A methionine on one helix of the target, a DUF4180 domain-containing protein from Anaerofustis, lies against several hydrophobic side chains of the starting 88-residue minibinder. The structures here are models, and every effect on binding is a prediction drawn from them rather than a measurement.

Target sequence: MKIYNINKNNKDISVIESEDILINDVNSGLDFAMEVSNMTGINNIIVNKEAVDDVLFDLKNKILGELLQKYINYNIKFAVIGDFSKFKSKALNDFIYEINNGRDFFFVEDIDTAVEKMTSNL

Starting binder: MNLLEQFLVSVNEAGGQEGVEAVADDAVREMKEKRKPRFIELFAEFLKNALENDSPAVKRDFKNAGLGGLSDEEQKEILRVLIEKIEQ

Folding the sequences together gives this model.
């Protein structure tokens, strides 16, 4: 498991790369973000997609929606880096499109895109 | 105050570089009592990354703790001691 920090436009980001699942439900996702925040003082977090259990990407179970609402409540910005094209759900693709146009959450293919979106002042 | 800054404040209060070993022993004991193994592993990886790369966040932690006057090598030595105690 790796962790490193990025600073751009006076915003700090913690990047975590893990071969193991770190987030598989609402509680584990909140605990993970709180651990990173406690450790680093940084609330802008990027993970690789493999660290997030695929169960979160099935929107019918409502886990992802509830987790992201908790992140809003704790002022956590969150991005997931990976290939989302494997998911053929229209609901998931529409959800990703909507959140990627927001300011808090970014599910994108590469880290440079995630960093740019998270450090934009617009 | 994040965890590294809390540790560094204690190092400064203990007289700086010479106090690092005793402060690290106490900090690691408390961490292993109160934190999950995953947190401890991630924290060690965070510190190792700060050794290998320039980290503005970590330099800020040193400055905020009153240790901004230390050289880069002195700061790195403090991190090495903490990492060594974590991994024992």
């Amino acid at each position: 498991m790796k962790i490193y920090n990025i600073n751009k436009n006076n915003k700090d980001i913690s990047v975590i790369e893990s071969e193991d699942i770190l987030i598989n439900d609402v509680n584990s996702g909140l605990d993970f973000a709180m651990e990173v925040s406690n450790m680093t003082g940084i609330n802008n977090i990027i993970v690789n997609k493999e660290a997030v259990d695929d169960v979160l990407f099935d929107l019918k179970n409502k886990i992802l929606g509830e987790l992201l609402q908790k992140y809003i409540n704790y002022n956590i910005k969150f991005a997931v880096i990976g290939d989302f094209s494997k998911f053929k759900s229209k609901a998931l693709n529409d959800f990703i499109y909507e959140i990627n146009n927001g300011r808090d959450f970014f599910f994108v293919e590469d880290i440079d895109t995630a960093v740019e979106k998270m450090t934009s002042n617009l | 105050m994040n965890l590294l800054e809390q540790f560094l404040v204690s190092v400064n209060e203990a007289g700086g570089q010479e106090g690092v070993e005793a402060v690290a022993d106490d900090a690691v004991r408390e961490m292993k009592e109160k934190r999950k193994p995953r947190f401890i592993e991630l924290f060690a990886e965070f510190l190792k990354n700060a050794l290998e790369n320039d980290s503005p966040a970590v330099k800020r932690d040193f400055k905020n703790a009153g240790l901004g006057g230390l050289s880069d090598e002195e700061q790195k030595e403090i991190l090495r001691v903490l990492i060594e105690k974590i991994e024992q």

That methionine is the target's M39, and the binder meets it with F39, L42, F43 and F46 from its third helix. Each mutant is compared with the parent sequence, the best design up to that point.

What does F to W at position 46 of the binder do?

Prediction: The mutant is a better predicted binder. The phenylalanine rests against the target's I3, M39 and T40. Tryptophan keeps these contacts and reaches the target's N5, forming a hydrogen bond. Its larger ring and NH group probably suit this partly polar patch, although the bond comes and goes in later models. W46 joins the parent sequence.

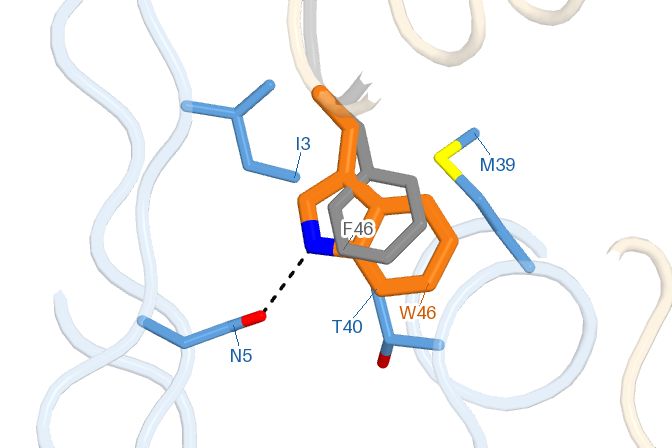
F to W at position 46, with the old side chain gray, the new one orange and target residues I3, N5, M39 and T40 blue. In every panel, a dashed line is a polar contact in that particular model; a bond that most other predictions lack is treated as absent in the text.

How does S to N at position 55 affect the complex?

Prediction: This replacement is predicted to stabilize it. Serine, in a binder loop, only grazes the target's N5. Asparagine lies against N5 and hydrogen-bonds to it, so the longer reach of its amide may explain the gain. N55 is carried forward.

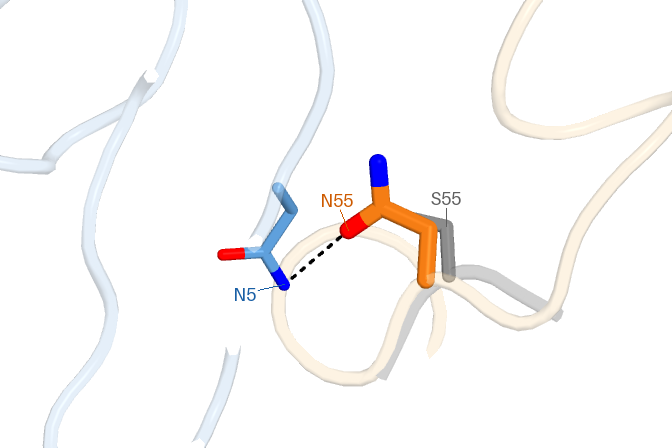
S to N at position 55, beside target N5.

What happens with A to V at position 57?

Prediction: Predicted binding is essentially unchanged. On the binder's fourth helix, valine turns alanine's faint contact with the target's N5, D12 and I42 into firmer packing. Other contacts come and go, including a lost backbone hydrogen bond between binder L3 and target N38, so the changes may cancel. A57 stays.

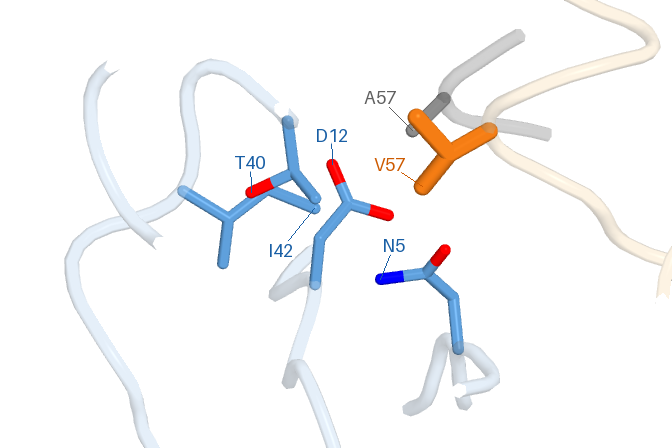
A to V at position 57, with target N5, D12, T40 and I42.

What is the effect of W to E at position 46?

Prediction: The mutant is a far poorer predicted binder. In the parent sequence, tryptophan covers the target's I3, Y4, N5, T40 and I42. With glutamate, the binder cannot be placed reliably. Losing the broad ring and putting a charge beside isoleucines are both likely costs. W46 remains.

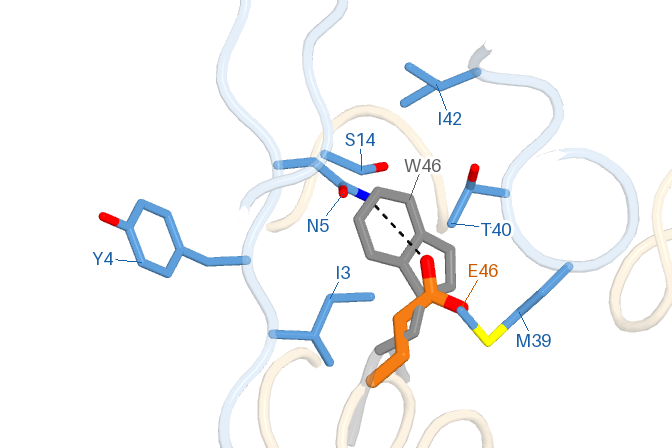
W to E at position 46, among target residues including I3, Y4, N5, T40 and I42.

How does the binder fare with F to Y at position 39?

Prediction: Tyrosine is predicted to stabilize the complex. It retains phenylalanine's contacts with the target's E35 and M39 and extends to the target's F32, plausibly giving a fuller fit along that helix. Meanwhile, binder R35 takes over from R38 in a salt bridge with target E35, and binder N55 loses its packing against target N5, so the cause may not be purely local. Y39 enters the parent sequence.

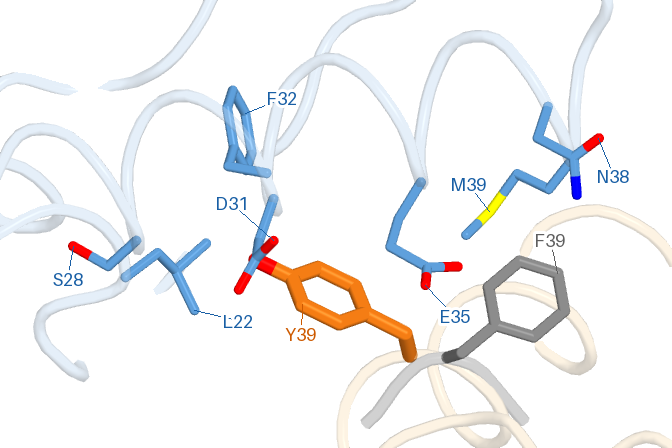
F to Y at position 39, with target residues including F32, E35 and M39.

What about Y to H at position 39?

Prediction: This makes a poorer predicted binder. Histidine still touches the target's E35 but loses F32 and M39. Its smaller, more polar ring seems less able to cover those nonpolar side chains, and a new contact between binder L3 and target M39 does not make up the difference. Y39 is kept.

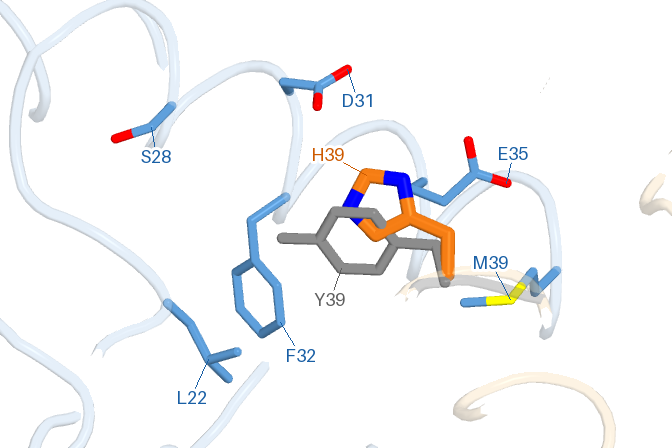
Y to H at position 39, near target F32, E35 and M39.

And Y to L at position 39?

Prediction: Leucine is predicted to destabilize the complex severely. It too loses tyrosine's contacts with the target's F32 and M39, keeping only E35. Hydrophobicity alone appears insufficient here. Leucine may fare worse than histidine because it lacks a flat ring, though the contacts do not distinguish them. The parent sequence stands.

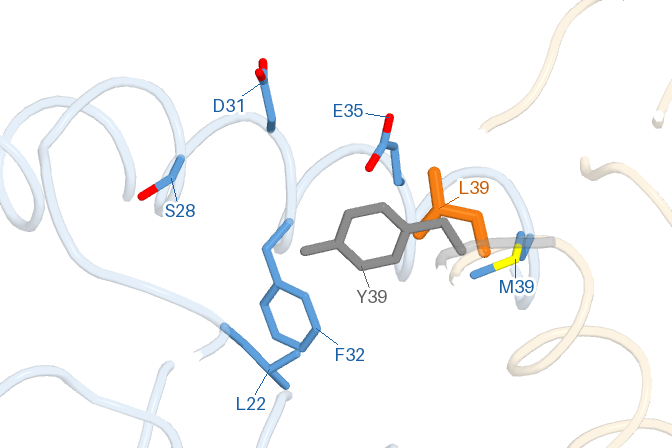
Y to L at position 39, shown with target F32, E35 and M39.

What follows from R to I at position 38?

Prediction: The mutant and the parent sequence are comparable predicted binders. On the third helix, arginine hydrogen-bonds to the backbone of the target's I21 and leans on L22. Isoleucine gives these up for contact with the target's M1, which binder E41 now touches as well. The exchange seems about even, and R38 stays.

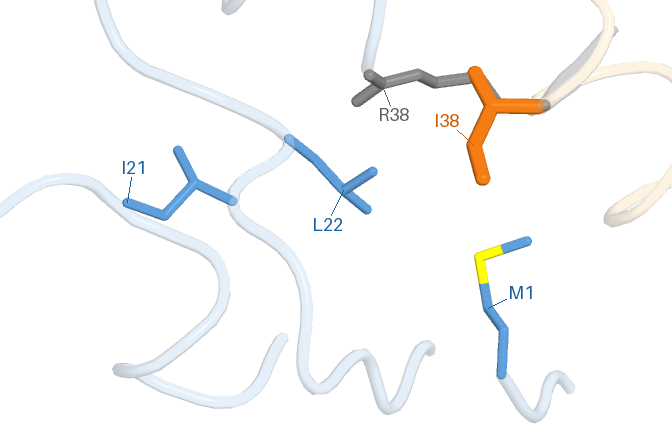
R to I at position 38, with target M1, I21 and L22.

What does L to N at position 42 do?

Prediction: It is predicted to destabilize the complex greatly. Leucine nestles among the target's M1, I3, I16 and M39, all nonpolar. With asparagine, the modeling finds no dependable arrangement for the pair. An amide would probably shed its water here without finding good hydrogen-bond partners. L42 is retained.

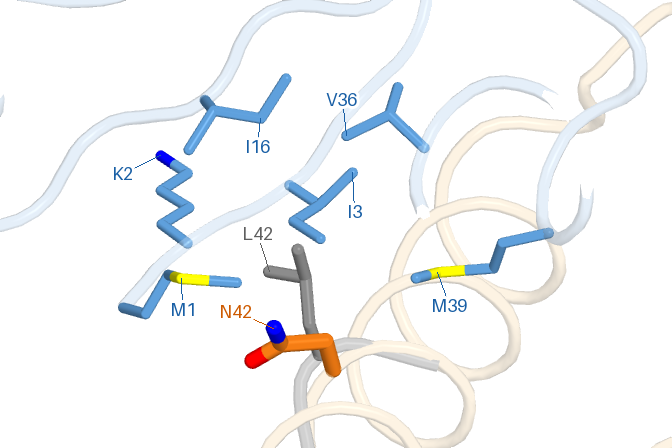
L to N at position 42, amid target residues including M1, I3, I16 and M39.

How does N to S at position 64 compare?

Prediction: The predicted stability of the complex hardly moves. Neither side chain makes lasting contact with the target from this spot on the fourth helix, which fits the lack of effect. N64 remains.

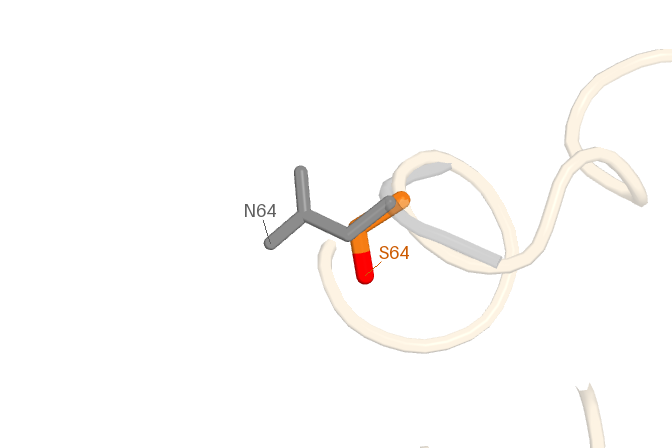
N to S at position 64, with no target residue near enough to draw.

What comes of W to K at position 46?

Prediction: The result is a much poorer predicted binder. Tryptophan's spread from the target's I3 to I42 gives way to a model with no trustworthy binding position. Since both charges fare badly, the patch probably needs a broad, uncharged surface. The parent sequence keeps W46.

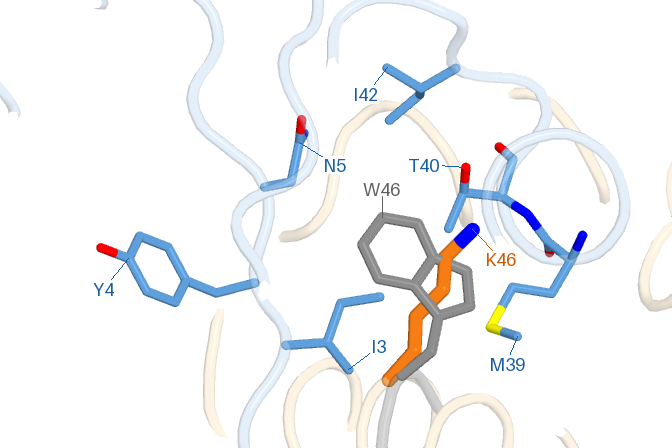
W to K at position 46, with the mutant overlaid on the parent's pose beside target I3, Y4, N5, M39, T40 and I42.

What changes with R to Q at position 60?

Prediction: The replacement is predicted to destabilize the complex. From the fourth helix, arginine forms a salt bridge with the target's D12. Glutamine, shorter and neutral, holds no persistent contact, suggesting that polarity cannot substitute for the charge pair. R60 stays.

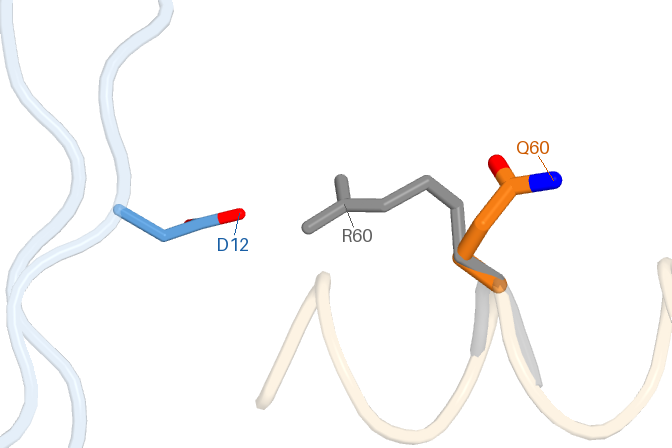
R to Q at position 60, near target D12.

How does L to W at position 42 turn out?

Prediction: This mutant is a far poorer predicted binder. Tryptophan keeps the target's M1 and M39 but trades I3 and I16 for L22 and F32. Binder Y39 loses target F32, and binder W46 loses packing against target Y4 and N5, though it hydrogen-bonds to N5. The ring appears too bulky for leucine's pocket, unsettling its neighbors. L42 remains.

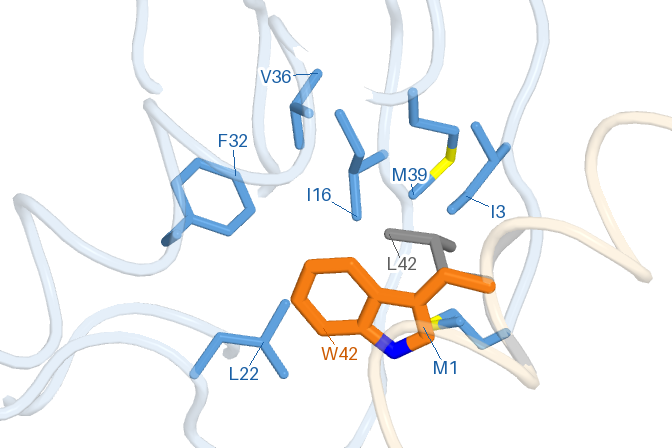
L to W at position 42, with target residues including M1, I3, I16, L22, F32 and M39.

What is the outcome of E to D at position 45?

Prediction: Aspartate gives a poorer predicted binder. Both acids merely brush the target's M1 and I3, and aspartate also skims K2, so the contacts do not explain the drop. One possibility is that aspartate's lower helix propensity weakens the binder's third helix. E45 is kept.

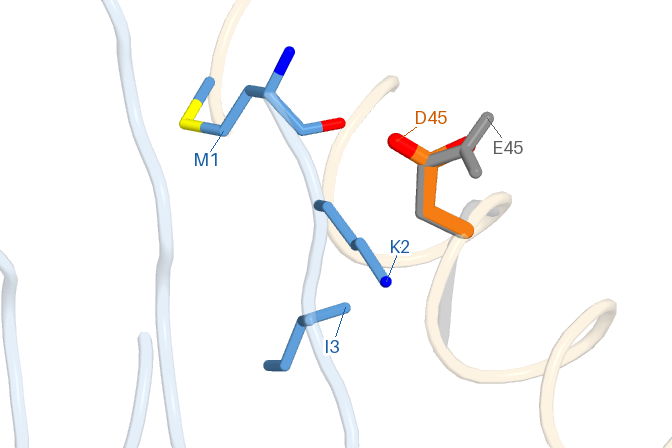
E to D at position 45, beside target M1, K2 and I3.

What happens with N to S at position 2?

Prediction: No clear change in binding is predicted. Asparagine, in the binder's opening loop, rests on the target's T40 and G41, whereas serine only lightly touches the stretch from N38 to G41. Binder R35 gains a hydrogen bond to target N38, perhaps offsetting the looser fit. N2 stays.

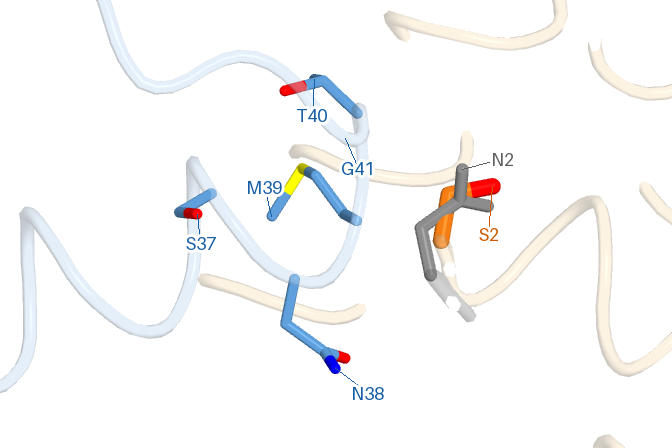
N to S at position 2, alongside target S37 through G41.

What does R to L at position 60 do?

Prediction: Leucine is predicted to destabilize the complex. Arginine's salt bridge with the target's D12 disappears, and no stable contact replaces it. Polar and nonpolar replacements both fall short, which points to the value of a long, positively charged side chain. R60 is retained.

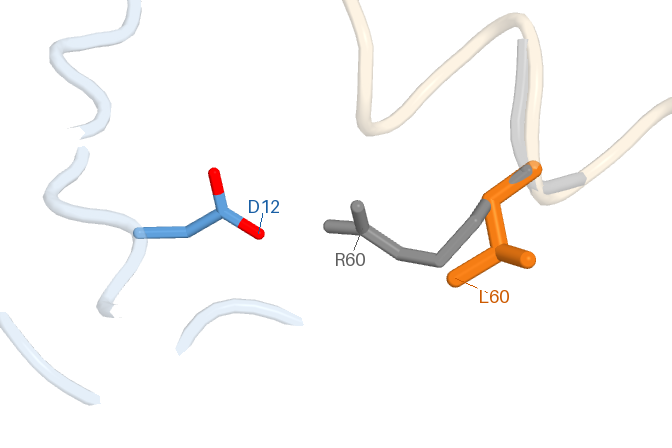
R to L at position 60, shown with target D12.

The best design combines F to W at position 46, S to N at position 55 and F to Y at position 39. It is a far better predicted binder than the starting design, and its interface is modeled with confidence.

Final binder: MNLLEQFLVSVNEAGGQEGVEAVADDAVREMKEKRKPRYIELFAEWLKNALENDNPAVKRDFKNAGLGGLSDEEQKEILRVLIEKIEQ

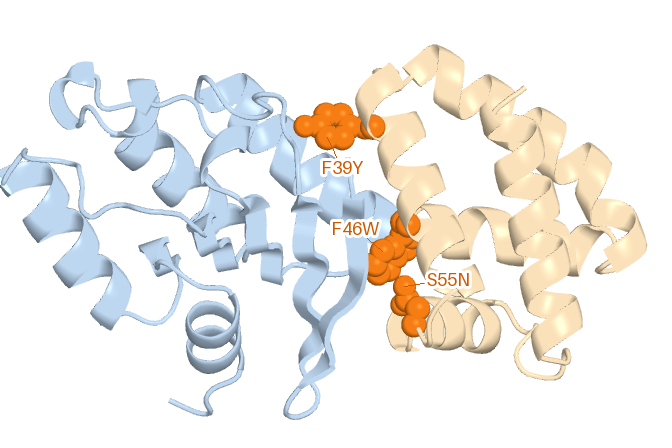
The final complex, with the target pale blue, the binder pale orange and side chains that differ from the start as orange spheres.

For this target, the predictions favor an interface carried by binder positions 39, 42 and 46. Position 39 prefers a large aromatic ring, with tyrosine best among those tried, spanning the target's F32, E35 and M39. Position 42 suits a medium-sized nonpolar side chain, leucine, among the target's M1, I3, I16 and M39. Position 46 does best with tryptophan, bridging the target's strand at I3 to N5 and its T40 and I42.

Around this core, the predictions favor arginine at 60 to pair with target D12, glutamate over aspartate at 45, and asparagine over serine at 55, although that asparagine's contact does not persist in the final model. Positions 2, 38, 57 and 64 tolerate the replacements tried without benefit. The changes predicted to be worth avoiding most are a charge at 46, a polar or oversized residue at 42 and a smaller side chain at 39, especially one without a ring.